# Substitutions in a minibinder against a YpoC-like protein

The target was a YpoC-like domain-containing protein from Sporosarcina. Its binding site was a mostly helical surface mixing hydrophobic, polar and charged side chains.

Target sequence: MADNERAKKDWVDKSMAKWATMQRTIEQGRLEKNPLVEDWMKESVQLFEAMLVPYDHAANGKNAIQPMNGEERLNFVKAKLRSPQAYQQLQALFMEAAKKAASLHARNIKSESF

Starting minibinder, 75 residues: MSERKRIKRIIRNLANIVFKGIEAISEIKDRLDDDDDDDEVDEILKALMKILVKILSLLADLLDDEDFFDDDDDD

Folding the sequences together gives this model.
């Protein structure tokens, strides 16, 4: 139990570290009008989706760290990969999911302490 | 010319306001989940978020595809 929760936390931490590197690359690419920005955005969407996977539970098809209206917001990102607004939205999605994961981890630590 | 740059900036600022609305609705939902006692409010918030995402998509289309904003910002 404790090892599974730590592994999920480590996975989110690793995913967020990769996202931080991608953010710098995308931001620089936008300044340079680099055509690869679209590919880097696609890669970042895949990273976001992969970050959520360990929190897929469920008979009900829900994900414990999925941001509110996450699918609609991610579809916007996928439809507008080159736009600054899509980057801004993807950044928000990453931050919200990481916050939810941190909240879940904090609850699980308290529960295990008893 | 300069007027097109001003209009583009206004539209960009509007897109930022809409995006901040999306963030605010998400924060409101997070705070309300403590009780989870009003499904009608939750559905209204989800519907508002859906509308804001659609508005943001339209604003992004306007900023991204229009030749009218295709001026180089090179000095």
């Amino acid at each position: 139990m404790a090892d599974n929760e730590r592994a999920k936390k480590d996975w989110v931490d690793k995913s967020m570290a990769k996202w931080a590197t991608m953010q710098r690359t995308i931001e620089q690419g936008r300044l340079e009008k680099n055509p690869l920005v679209e590919d880097w955005m696609k890669e970042s969407v895949q990273l976001f989706e992969a970050m959520l996977v360990p929190y897929d539970h469920a008979a009900n098809g829900k994900n414990a760290i999925q941001p509110m209206n996450g699918e609609e917001r991610l579809n916007f990102v996928k439809a507008k990969l080159r736009s600054p607004q899509a980057y801004q939205q993807l950044q928000a999605l990453f931050m919200e999911a990481a916050k939810k994961a941190a909240s879940l981890h904090a609850r699980n630590i308290k529960s295990e302490s008893f | 010319m300069s007027e097109r740059k001003r209009i583009k900036r206004i539209i960009r600022n509007l897109a930022n306001i809409v995006f901040k609305g999306i963030e605010a609705i998400s924060e409101i939902k997070d705070r309300l989940d403590d009780d989870d006692d009003d499904d009608e409010v939750d559905e209204i918030l989800k519907a508002l978020m859906k509308i804001l995402v659609k508005i943001l998509s339209l604003l992004a289309d306007l900023l991204d595809d229009e030749d009218f904003f295709d001026d180089d910002d090179d000095d």

The binder's first helix faced target Q88, A92 and E96, while its second ran past target E72, F76 and K80. Both reached the target loop carrying M68 and N69. All structures and binding effects here were computed, and none was tested experimentally.

Each design was built on the running best, initially the starting sequence, and compared with it. Substitutions always refer to the binder.

## Design 1: K29->I

The model suggested that K29->I left affinity far lower than before. In the first helix, binder K29 had rested against target M68, but with isoleucine the binder could not be placed reliably. Lysine's long, flexible chain and positive tip may suit this spot better than a short, branched hydrocarbon.

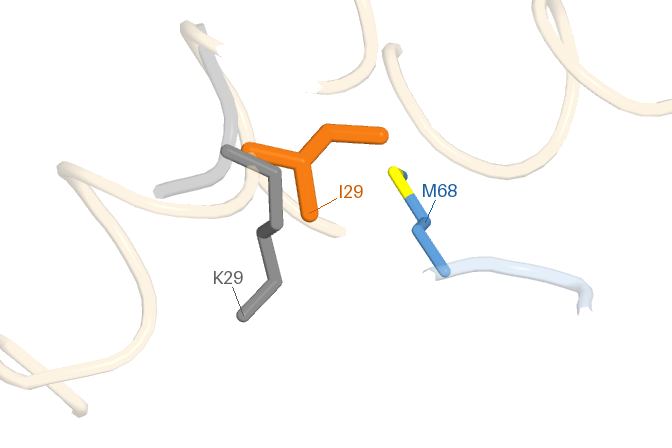
K29->I laid onto the earlier pose near target M68, with the old side chain gray, the new one orange and the target blue. The close-ups each come from a single predicted structure, whose polar contacts are dashed; only those that persist from model to model count as bonds in the text.

## Design 2: E23->R, I25->L, M49->I

Under E23->R, I25->L and M49->I, predicted binding was impaired. Binder R23 reached target A92, where glutamate had made no lasting contact, and binder I49 stayed against target M68 and N69. Target M68 lost its contact with binder position 25 but gained one with binder L45. The reshaped packing may have fitted the loop less well, though no substitution was isolated.

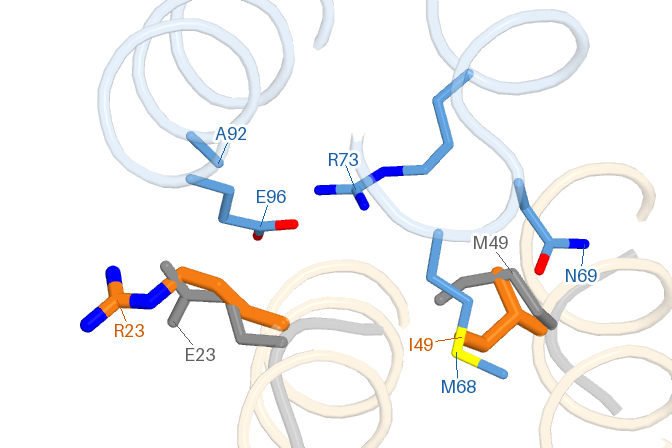
M49->I and E23->R with target M68, N69, R73, A92 and E96.

## Design 3: K46->Q

For K46->Q, the computed binding verdict was unfavorable. This second-helix position kept its backbone hydrogen bond to target N69, and binder M49 gained contact with target R73. The contacts did not explain the decline.

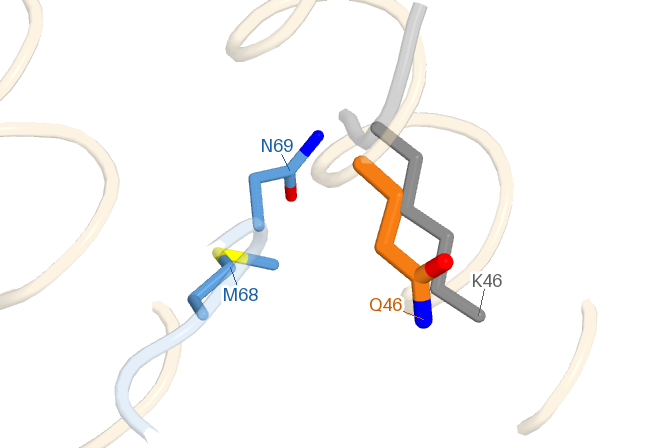
K46->Q beside target M68 and N69.

## Design 4: E23->I

Given E23->I, the model expected diminished binding. Binder E23, in the first helix, had no steady partner, and isoleucine only grazed target R73, A92 and E96. A hydrophobic group near charged residues may bring little benefit unless it becomes properly buried.

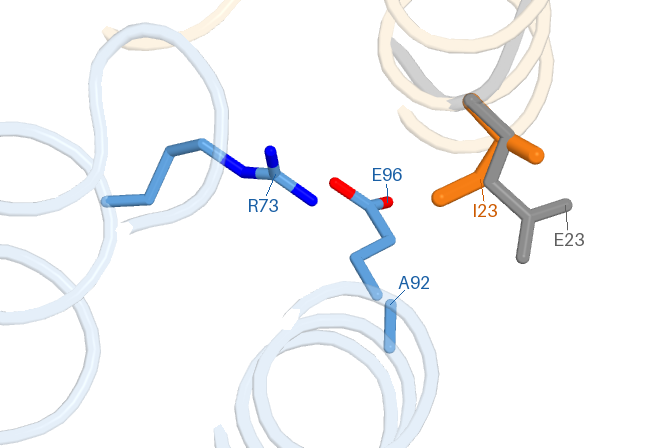
E23->I with target R73, A92 and E96.

## Design 5: F19->E, L56->R, L63->M

With F19->E, L56->R and L63->M present, the binder's hold was predicted to loosen sharply. No dependable complex emerged. Previously, binder F19 had lain against target Q88, Q89 and A92, binder L56 had met target F76 and Q85, and binder L63 had skimmed that same Q85. Putting charges at hydrophobic packing positions was a plausible cause, since burying a charge strips away its water.

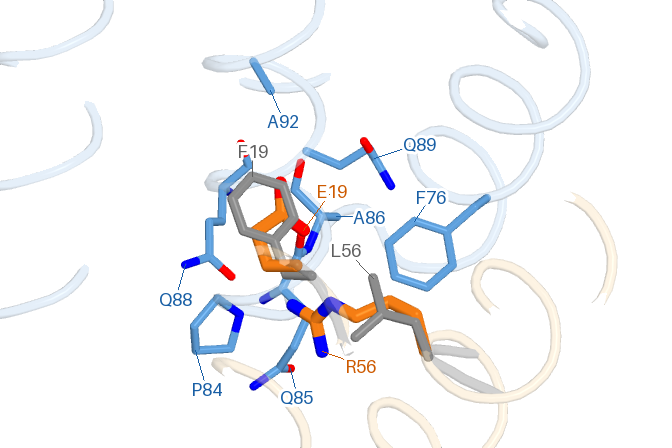
L56->R and F19->E laid onto the earlier pose, with target residues including F76, Q85, Q88 and A92.

## Design 6: D72->E

The model suggested that D72->E left affinity higher than before. This position lay in the binder's acidic tail, and neither aspartate nor the longer glutamate made a lasting target contact, so the interface offered no explanation. The design became the running best, and D72->E was carried forward.

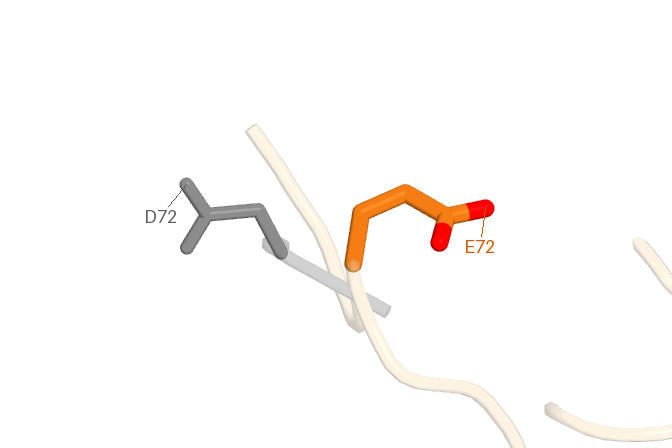
D72->E with the old binder laid onto the new pose and no target residue close enough to draw.

## Design 7: V53->L

Modeled binding under V53->L was impaired. In the second helix, valine had lightly brushed target E72, R73 and F76. The longer leucine settled against target E72 and R73 but no longer touched F76. Closer packing on one side may have come at a cost on the other.

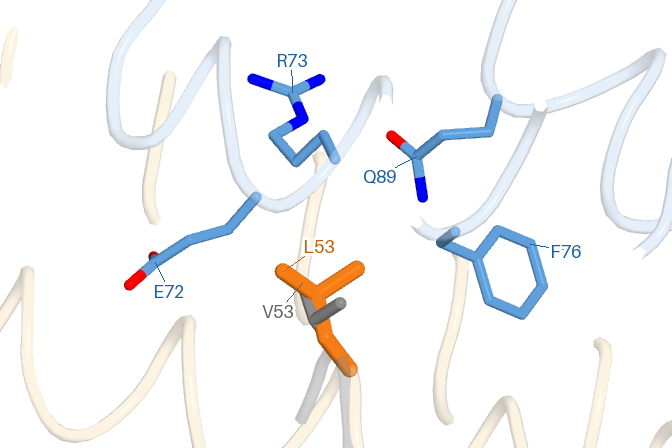
V53->L among target E72, R73, F76 and Q89.

## Design 8: K29->E

For K29->E, the predicted verdict on binding was strongly unfavorable. Glutamate kept the contact with target M68 and formed a salt bridge to target K100, while binder M49 and V53 packed against target R73. However, binder N16 lost its hydrogen bond to target Q88. Since isoleucine had also fared badly here, lysine may help seat the whole helix in a way that a local salt bridge cannot replace.

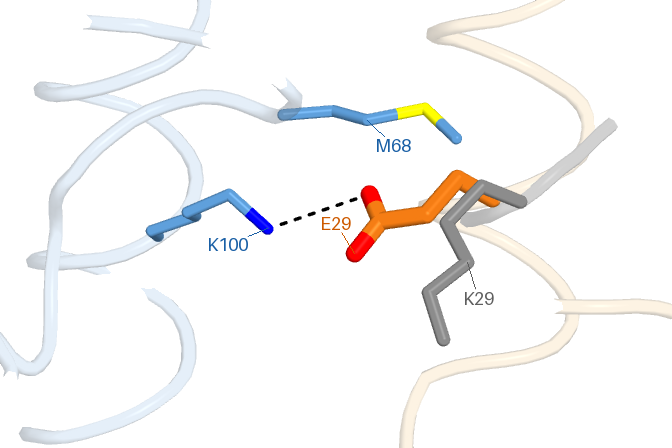
K29->E with target M68 and K100.

## Design 9: F19->Y, D33->I, L56->A

Given F19->Y, D33->I and L56->A, the model expected greatly diminished binding. Binder Y19 lay against target Q88 and hydrogen-bonded to its backbone, but gave up phenylalanine's packing with target Q89 and A92. The small binder A56 lost target Q85 and scarcely reached F76. Binder position 33 remained unengaged, and binder N16 lost its bond to target Q88. Thinner hydrophobic packing was a likely cause.

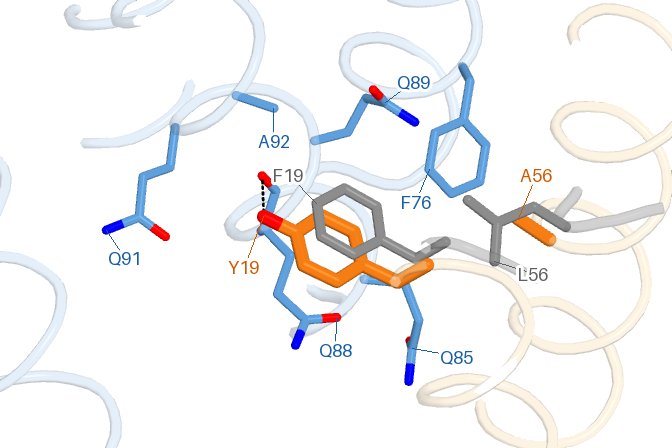
F19->Y and L56->A with target residues including F76, Q85, Q88, Q89 and A92.

## Design 10: N16->K, K29->E, E66->D

With N16->K, K29->E and E66->D in place, the modeled hold loosened greatly. Binder K16 lacked asparagine's hydrogen bond to target Q88, while binder E29 again met target M68 and paired with K100. Binder loop position 66 had no steady partner in either form. Elsewhere, binder V53 gained packing with target R73, and binder I25 lost target M68. K29->E had been damaging alone, leaving the others' share uncertain.

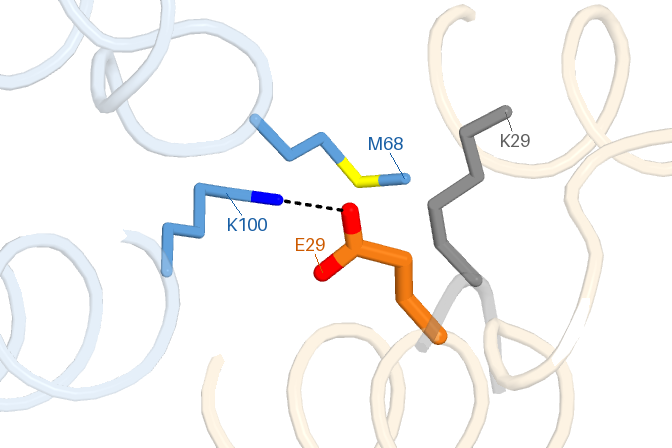
K29->E beside target M68 and K100.

## Design 11: D67->G

The model suggested that D67->G left affinity about where it was. Neither residue at this binder loop position engaged the target steadily, which may be why losing the side chain was tolerated. The running best still carried only D72->E.

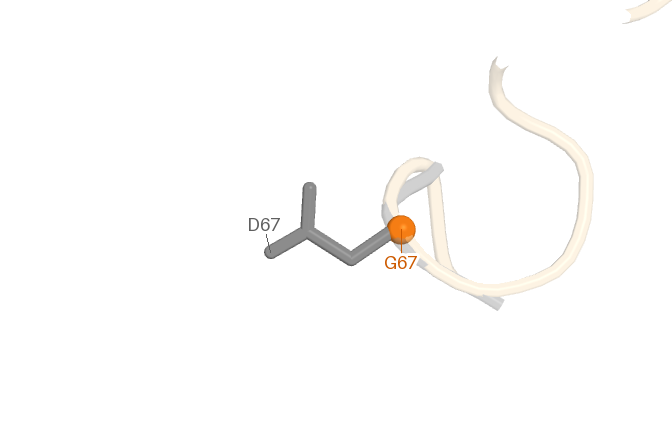
D67->G, with no target residue near enough to draw.

## Design 12: L45->M, S57->V, L63->Y

Predicted binding under L45->M, S57->V and L63->Y was severely impaired. Along the binder's second helix, position 45 still only grazed target M68, and position 57 stayed against target F76. Binder Y63 leaned on target P84, whereas leucine had brushed target Q85. Binder I22 packed against target R73, but binder N16 lost its bond to target Q88, suggesting that the substitutions had together disturbed the first helix.

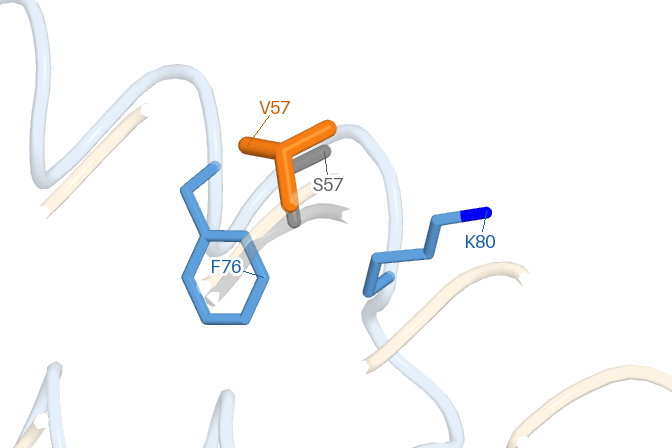
S57->V with target F76 and K80.

## Design 13: S26->W

For S26->W, the computed binding verdict was strongly unfavorable. Like serine, tryptophan at this first-helix position hydrogen-bonded to target E96, and it added packing against target E96 and K99. Binder M49 also gained target R73, and binder F68 reached target S83. These gains did not explain the result, although a bulky ring might shield the charged target residues from water.

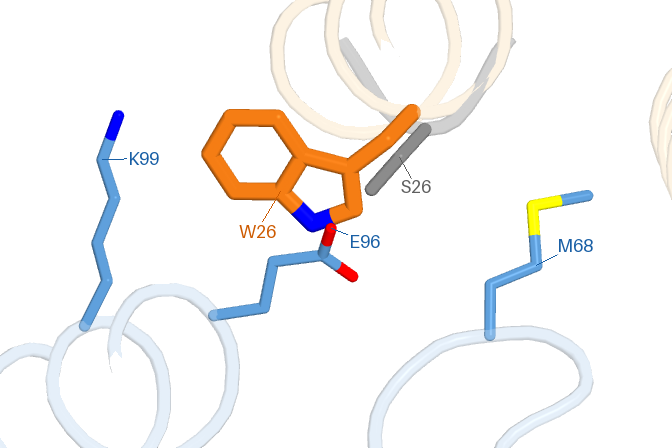
S26->W with target M68, E96 and K99.

## Design 14: S57->P

Given S57->P, the model expected much weaker binding. Serine had sat against target F76, whereas the proline variant had no trustworthy placement. Proline lacks the backbone hydrogen needed for helical hydrogen bonding, so it probably distorted the binder's second helix.

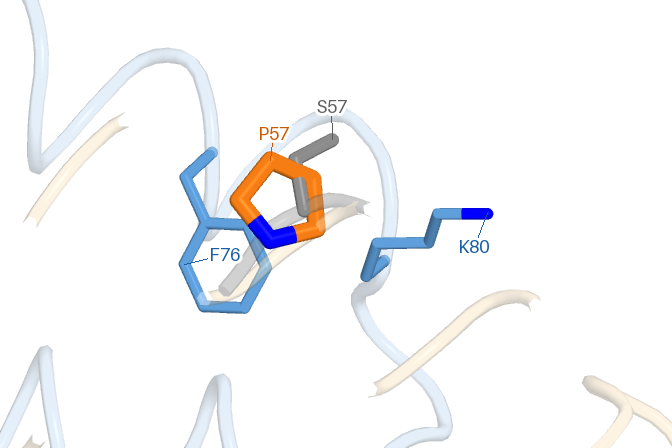
S57->P near target F76 and K80.

## Design 15: I22->L, L45->Y, K46->D

With I22->L, L45->Y and K46->D present, the hold was predicted to loosen drastically, and the bound arrangement became uncertain. Binder I22 had lightly touched target R73 and Q89, binder L45 had skimmed target M68, and binder K46 had made a backbone hydrogen bond to target N69. Tyrosine's bulk or aspartate's charge and poor helix-forming tendency could have disrupted the fit at the target loop.

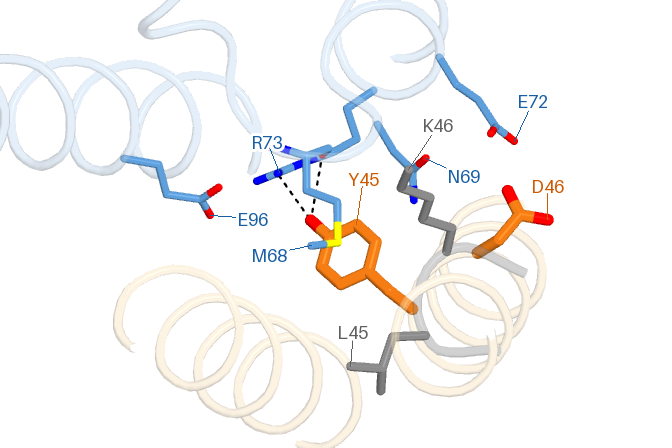
L45->Y and K46->D with target M68, N69, E72, R73 and E96.

## Design 16: V53->L, S57->L, A60->S

The model suggested that V53->L, S57->L and A60->S together raised affinity. Binder L53 packed against target E72 and R73, which valine had only brushed. Binder L57 kept target F76 and extended to K80, while binder S60 retained alanine's contacts with both and added a hydrogen bond to target Q85. Binder M49 also gained target R73, and binder D64 formed a salt bridge with target K80.

Leucine plausibly suited the target's aromatic ring and lysine stem, while serine's hydroxyl suited the glutamine. V53->L had been unfavorable alone, so the gain seemed to require one or both of its companions. All three were carried forward in the new running best.

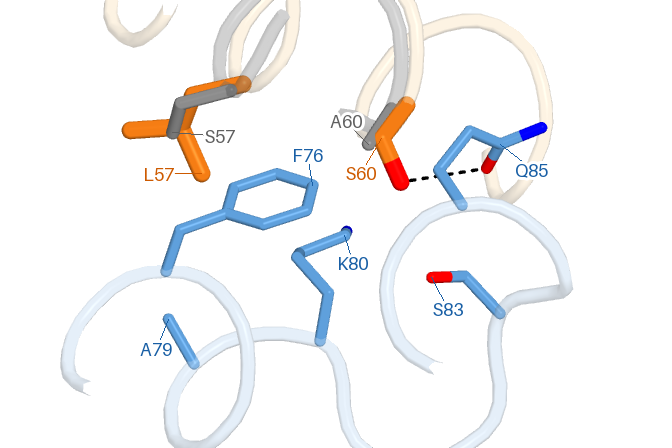
A60->S and S57->L with target F76, A79, K80, S83 and Q85.

## Design 17: K46->E, K50->H, D61->K

Under K46->E, K50->H and D61->K, predicted binding was impaired. Binder E46 kept the backbone bond to target N69 and added contact with target M68. Binder H50 stayed against target E72 but replaced a salt bridge with a hydrogen bond. Reversing the charge at binder position 61 removed its salt bridge to target K80. Poorer charge pairing along the second helix was the likely cost.

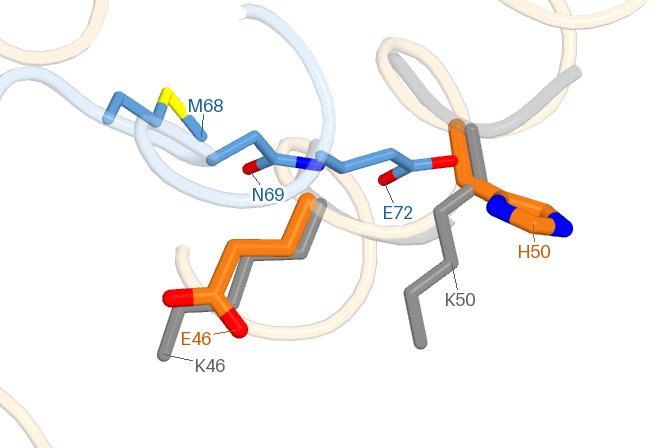
K50->H and K46->E with target M68, N69 and E72.

## The final design and what the target favors

Design 16 was the best overall, with better predicted binding than the start. It carried V53->L, S57->L, A60->S and D72->E.

Final sequence: MSERKRIKRIIRNLANIVFKGIEAISEIKDRLDDDDDDDEVDEILKALMKILLKILLLLSDLLDDEDFFDDEDDD

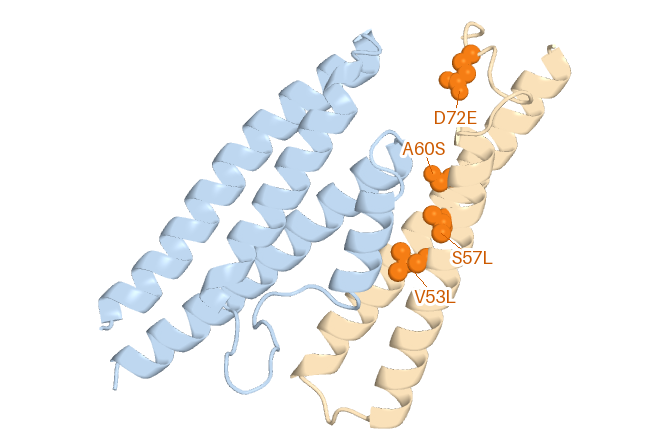
The final complex, with the target pale blue, the binder pale orange and side chains that differ from the start as orange spheres.

The predictions favored hydrophobic binder side chains across the interface: F19 against target Q88, Q89 and A92, L56 and L57 around target F76, and I25 and M49 on target M68. Binder L53, beside target E72 and R73, was favored only alongside L57 and S60.

Around this packing, they favored compact polar binder residues, with N16 bonding to target Q88, S26 to target E96 and S60 to target Q85. Complementary charges joined binder K50 to target E72, and binder D61 and D64 to target K80. Lysine remained preferred at binder positions 29 and 46, as did glutamate at binder position 72, for reasons the contacts left unclear.

The predictions argued against proline in the second helix and a bulky ring at binder position 26. Less directly, combined substitutions warned against charging binder positions 19 and 56, shrinking 56, or losing the bond to target Q88. Added contacts alone were a poor guide, since several designs gained them while predicted binding fell.